The target is a bacterial head-tail adaptor protein: MPAFSGALDLLFADPNLAQEAWHRDSEGQFTRIRIIMRRNDDVTTFGAARLVSETLRFDVRVSELPAPRPDEQILLGEETFLIQGEPIRDRERLIWTIEAAPA

The starting antibody Fv, numbered sequentially along its heavy (H:) and light (L:) chains, is: VH: QVQLQESGPGLVKPSQTLSLSCTVSGGSISSGGNYWSWIRQYPGKGLEWIGYIFNSGRTKYNPSLKSRITISQHTSENQFSLKLNSVTVADTAVYYCARREYPPRPEDYREIWGQGTMVTVSS VL: QSVLTQPPSASGSPGQSVTISCTGTSSDVGEILFFSWYQHHPGKAPKLIISENRYRPSGVPDRFSGSKSGNTASLTVSGLQAEDEAEYYCSSESPSQPYVFGGGTKLTVL

Every structure and outcome here comes from prediction, and none from measurement.

The first step is L:S94->W, at a CDR-L3 serine that only grazes target F30. Assessed by predicted binding, the variant falls far short of the starting design, which remains the template, meaning the best design so far. No reliable pose emerges for it. Tryptophan may simply be too bulky for this part of the loop.

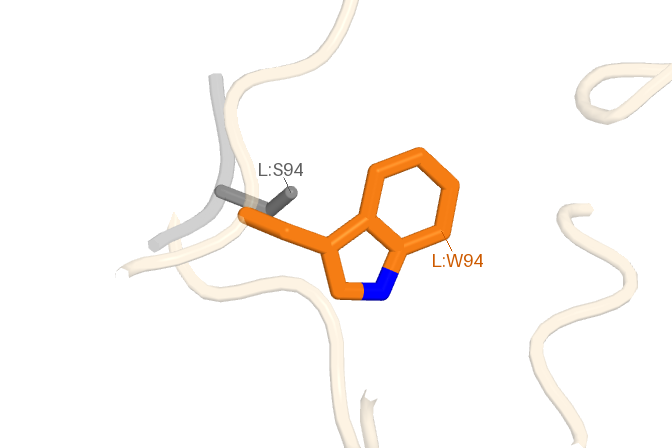
L:S94->W, with no target residue near enough to draw; close-ups show the old side chain in gray, the new one in orange and target residues in blue. These views use one predicted model apiece and draw its polar contacts as dashes; some don't hold up in repeat predictions, and the text doesn't count them.

In CDR-H2, H:S56 hydrogen-bonds to E27, in a loop of the target. Make the swap H:S56->K and the Fv ends up a weaker predicted binder than the template, with an uncertain placement. Lysine would complement the charge of E27, but its length probably suits this close contact poorly.

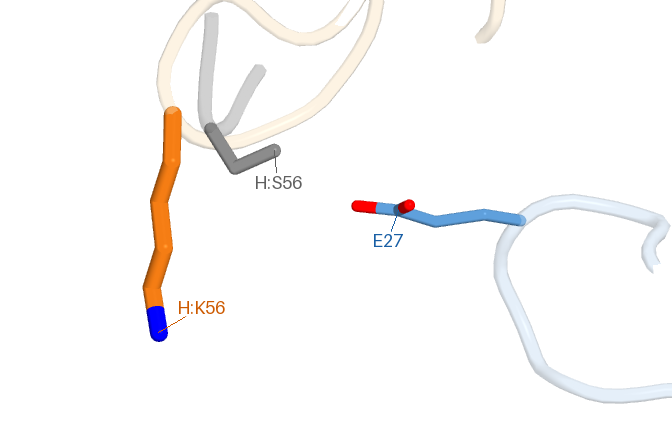
H:S56->K laid onto the template's pose, with target E27.

The next step combines H:F54->V, H:Y102->I and L:E93->Q. H:F54 rests against target E27. H:Y102, in CDR-H3, lies against target R24 and S26 and hydrogen-bonds to R24, while L:E93 forms a salt bridge with R24 and touches target F30. The variant is predicted to associate less readily than the template, and its contacts cannot be assigned. Neutralizing a partner of R24 is a plausible cost, although the three effects cannot be separated.

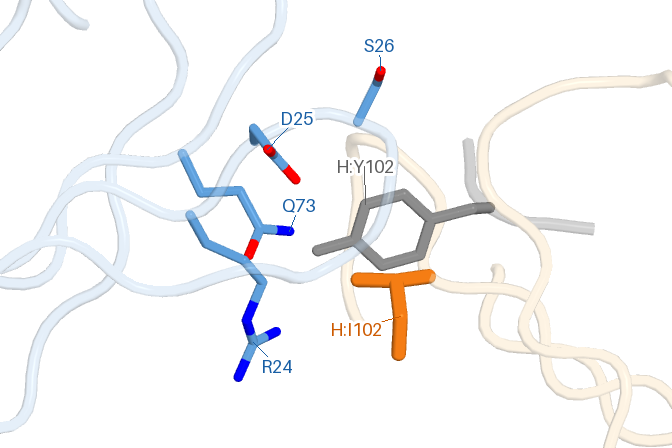
H:Y102->I with target R24, D25, S26 and Q73.

H:P104->L and L:L33->V replace a CDR-H3 proline lying against target D71 and a CDR-L1 leucine covering the target's hydrophobic patch of W22, F30 and L75. This variant's predicted affinity decreases, and it has no dependable pose. Losing proline may loosen the loop, or valine may be too short for the patch.

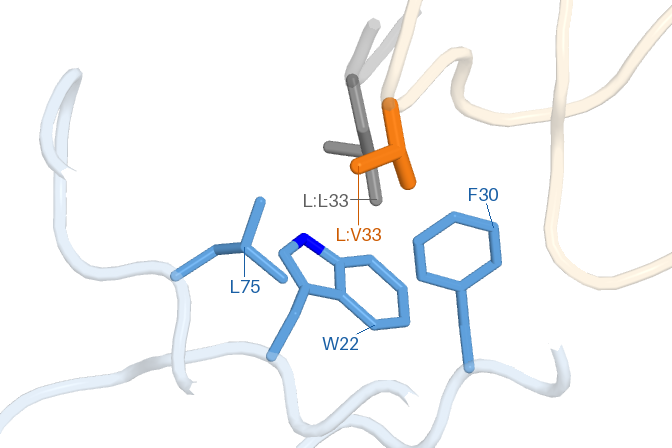
L:L33->V with target W22, F30 and L75.

H:Y102->K removes the tyrosine that hydrogen-bonds to target R24 and leans on R24 and S26. With this swap, predicted affinity rises, and the variant becomes the template. The lysine's only notable feature at the interface is its closeness to the like charge of R24, which would ordinarily be unfavorable. The contacts do not explain the gain.

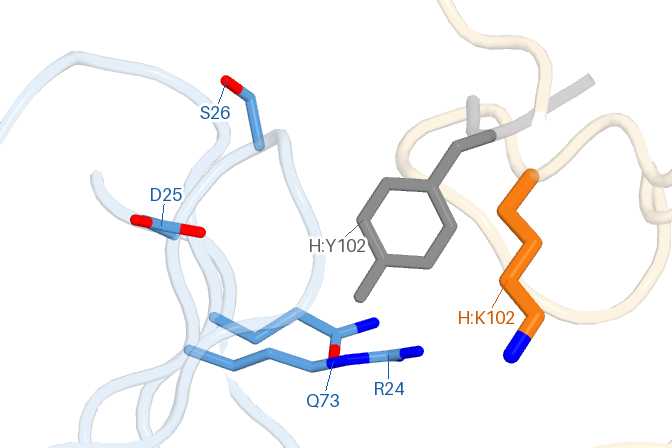
H:Y102->K with target R24, D25, S26 and Q73.

Consider H:K102->R, H:E107->R and L:L33->I together. H:K102 sits near target R24, H:E107 in CDR-H3 has no lasting target contact, and L:L33 covers target W22, F30 and L75. Relative to the template, predicted affinity is raised, and all three swaps carry forward.

H:R102 is still near R24, and H:R107 finds no steady partner. L:I33 keeps W22 and F30 but loses L75, and H:P106 comes off target A103. Added positive charge might suit the many acidic residues at this site, but no new contact accounts for the result and no single swap can be credited.

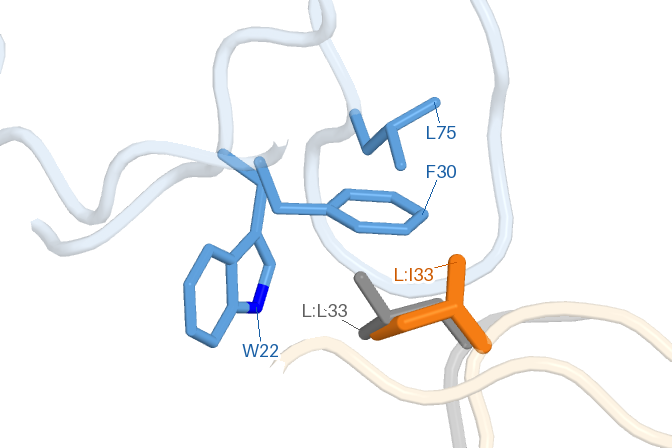
L:L33->I with target W22, F30 and L75.

L:E93->D shortens the CDR-L3 glutamate that pairs with target R24 and rests on target F30. On assessment, the binder is predicted to underperform the template by a wide margin, and it cannot be placed with confidence. Aspartate keeps the charge but has one methylene less, which suggests that reaching R24 and F30 takes glutamate's full length.

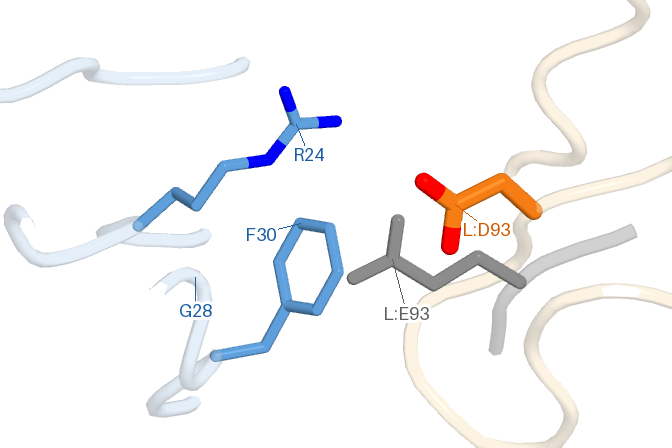
L:E93->D with target R24, G28 and F30.

H:S56 hydrogen-bonds to target E27, and H:R105 in CDR-H3 just brushes target L82. Swap in H:S56->Q and H:R105->Q, and the Fv ends up a much weaker predicted binder, with no settled pose. Glutamine, like lysine, may be too long at H:56, though losing the arginine could also matter.

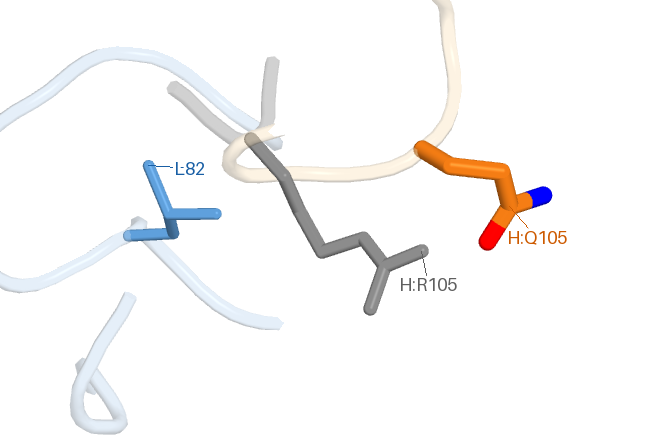
H:R105->Q laid onto the template's pose, with target L82.

Next come L:F34->L and L:Q97->Y. The CDR-L1 phenylalanine lies against target R24, F30 and L75, while the CDR-L3 glutamine makes no consistent contact. The variant is predicted to associate more readily than the template and takes its place.

L:L34 keeps all three contacts, and L:Y97 has no steady partner either. Elsewhere, H:P106 meets target T80, L:E52 hydrogen-bonds to T80, and L:R54 settles against target E78. H:Y35 stops packing against target E27, and L:K68 loses its salt bridge to E78. The smaller leucine may let the Fv seat differently, but either swap could be responsible.

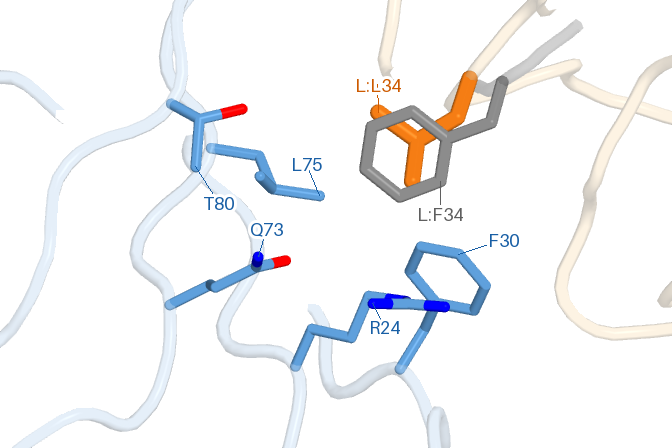
L:F34->L with target R24, F30, Q73, L75 and T80.

H:P106->R replaces the CDR-H3 proline that now sits on target T80 and A103. The variant's predicted affinity decreases sharply. Arginine touches the same two residues, but H:P104 loses its backbone hydrogen bond to target Q73 and its contact with target L82, and L:Y55 loses its hydrogen bond to the T80 backbone. Meanwhile H:R102 comes close to target R24, and H:Y35 again packs against target E27. Proline probably holds the loop in a shape that its neighbors depend on.

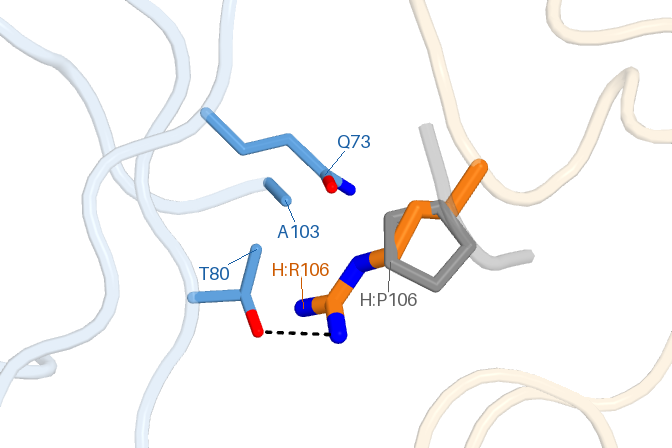
H:P106->R with target Q73, T80 and A103.

H:R58->Y and L:R54->K change two arginines. In CDR-H2, H:R58 grips target E27 through a salt bridge and a hydrogen bond to its backbone, and touches target Q29. In CDR-L2, L:R54 lies along target E78 and E79 and forms a salt bridge with E79. With these swaps, predicted affinity falls.

The tyrosine touches E27 and Q29 and hydrogen-bonds to Q29, but offers no charge. The lysine keeps the E79 salt bridge without the packing. Either loss could explain the drop.

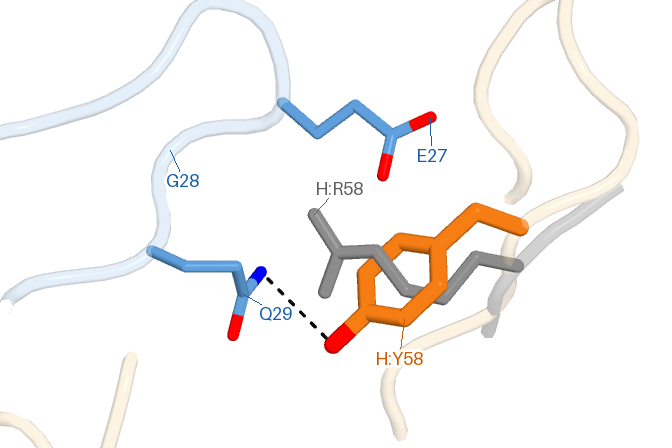
H:R58->Y with target E27, G28 and Q29.

Consider H:Y109->R, at a CDR-H3 tyrosine that hydrogen-bonds to target R24 and Q73. Predicted affinity is neither clearly raised nor lowered, so the template stays. The new arginine has no stable contact, and other contacts go too: L:L34 with target L75, L:E52 with target T80, and L:R54 with target E78. H:R102 approaches R24 but also picks up a hydrogen bond to Q73, which may partly compensate.

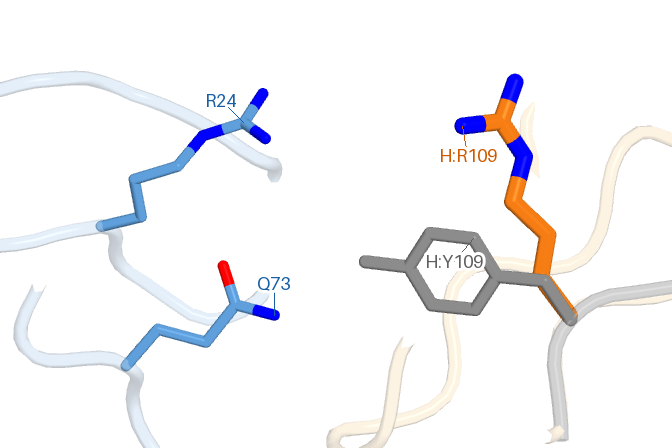
H:Y109->R with target R24 and Q73.

H:F54->M replaces the CDR-H2 ring that rests against target E27. Assessed against the template, this binder does far worse in predicted binding and yields no trustworthy pose. A long, flexible methionine may fit poorly beside the target loop, but there are no contacts to confirm that.

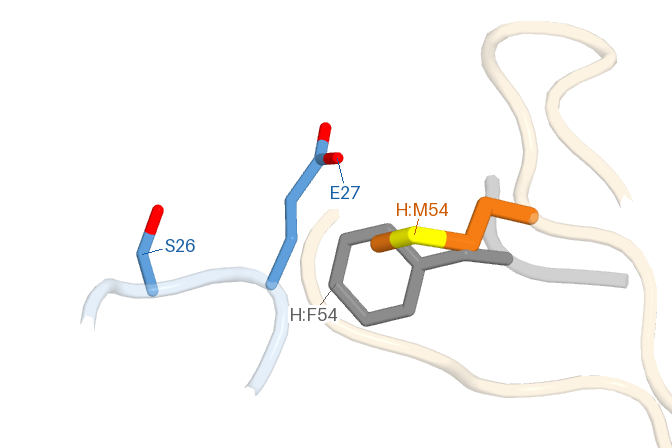
H:F54->M laid onto the template's pose, with target S26 and E27.

H:R58->Q comes paired with L:Y55->H. The arginine holds target E27 by both side chain and backbone and touches target Q29. The tyrosine, in CDR-L2, hydrogen-bonds to the backbone of target T80 and lies against T80 and A103. Swap both and the Fv ends up a far weaker predicted binder than the template, with its position on the target unresolved. Glutamine cannot form the E27 salt bridge, which is a likely cost, though the smaller histidine ring may share the blame.

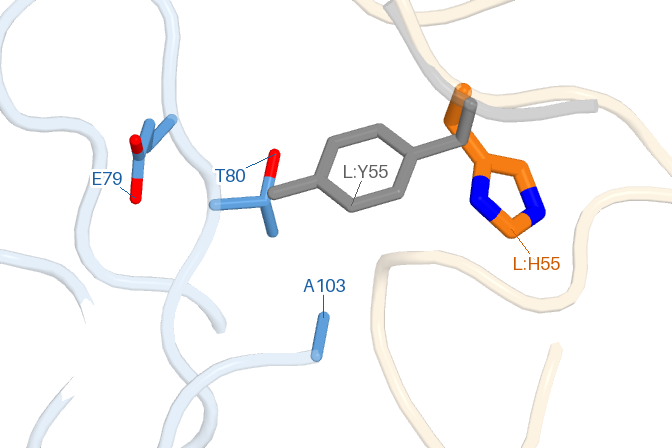
L:Y55->H laid onto the template's pose, with target E79, T80 and A103.

The next step is H:Y35->R with L:Y55->S. In CDR-H1, H:Y35 hydrogen-bonds to the backbone of target E27 and G28, while L:Y55 covers target T80 and A103 and bonds to the T80 backbone. The variant is expected to associate about as readily as the template, which is retained.

Neither new residue holds a steady contact. H:P106 and L:E52 also let go of T80, and L:R54 of target E78, while H:R102 nears target R24. A new salt bridge from H:R58 to target D25 and a hydrogen bond from H:R102 to the backbone of target S26 may offset these losses. That L:Y55 can be spared here hints that H:R58 is the greater loss in the previous step.

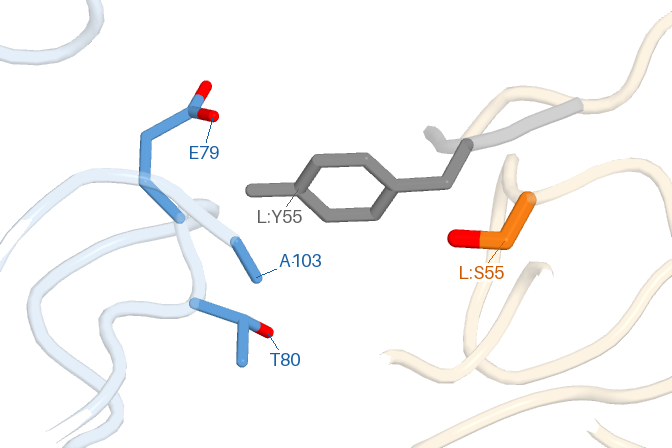
L:Y55->S with target E79, T80 and A103.

H:Y35->R, H:F54->V and H:S56->N all change residues around target E27. H:Y35 bonds to its backbone and that of target G28, H:F54 rests against it, and H:S56 hydrogen-bonds to it. The variant's predicted affinity is roughly maintained, and the template is unchanged.

H:R35 sits near the like charge of target R24, H:V54 has no lasting contact, and H:N56 only skims E27. The contacts do not explain why so little changes. One reading is that H:54 and H:56 accept short side chains more easily than long ones such as methionine, lysine and glutamine.

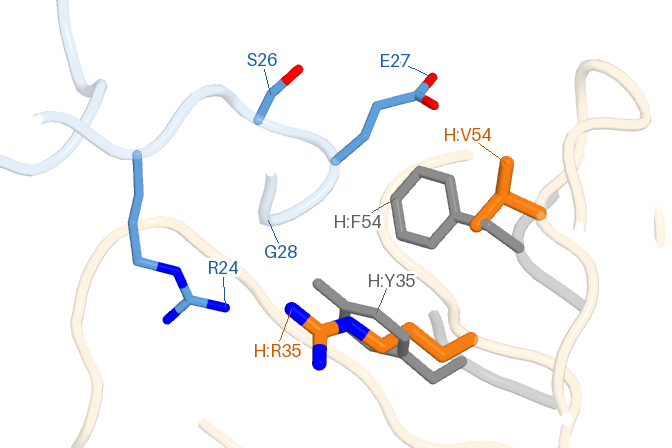
H:Y35->R and H:F54->V with target R24, S26, E27 and G28.

Consider H:R58->L with L:R54->H. H:R58 pairs with target E27 and touches target Q29, and L:R54 pairs with target E79 while lying along target E78. Relative to the template, predicted affinity is greatly lowered, and no convincing pose is found. Leucine is uncharged and histidine mostly so, which probably leaves both E27 and E79 without their salt bridges. The two effects cannot be told apart.

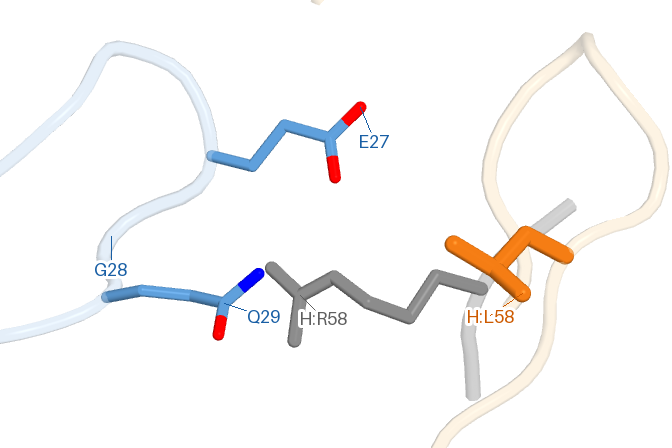
H:R58->L laid onto the template's pose, with target E27, G28 and Q29.

The best design overall is the template from the ninth step, which differs from the start by H:Y102->R, H:E107->R, L:L33->I, L:F34->L and L:Q97->Y. It is predicted to bind far better than the starting Fv, and its interface is modelled with moderate confidence. Its sequence is: VH: QVQLQESGPGLVKPSQTLSLSCTVSGGSISSGGNYWSWIRQYPGKGLEWIGYIFNSGRTKYNPSLKSRITISQHTSENQFSLKLNSVTVADTAVYYCARRERPPRPRDYREIWGQGTMVTVSS VL: QSVLTQPPSASGSPGQSVTISCTGTSSDVGEIILFSWYQHHPGKAPKLIISENRYRPSGVPDRFSGSKSGNTASLTVSGLQAEDEAEYYCSSESPSYPYVFGGGTKLTVL

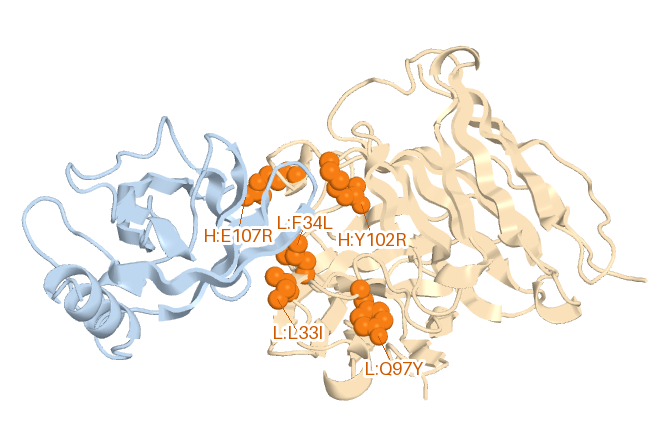
The whole final complex, with the target in pale blue, the binder in pale orange and the side chains that differ from the start as orange spheres.

The predictions favor a binder that meets this target's charges with opposite charges of sufficient reach. Target R24 takes glutamates at L:52 and L:93, and at L:93 even aspartate fares badly. Target E27 and E79 take arginines at H:58 and L:54. Every variant lacking H:R58 loses predicted affinity, although each carries a second swap. The hydrophobic patch of target W22, F30 and L75 is covered by L:I33, L:L34 and L:P95, so medium-sized nonpolar side chains appear to suit it.

In CDR-H3, the predictions favor proline at H:106, against target T80 and A103, and possibly at H:104. They also prefer a basic residue to tyrosine at H:102, for reasons the contacts leave open. H:R107 and L:Y97 arrive in improved variants, but their own contributions are unknown. The tyrosines at H:35, H:109 and L:55 touch the target, yet each can be replaced in at least one variant with little predicted change.

The changes to avoid, on these predictions, are tryptophan at L:94, methionine at H:54, long side chains at H:56, arginine in place of H:P106, and swaps that shorten or neutralize the salt-bridging residues at L:93, H:58 and L:54.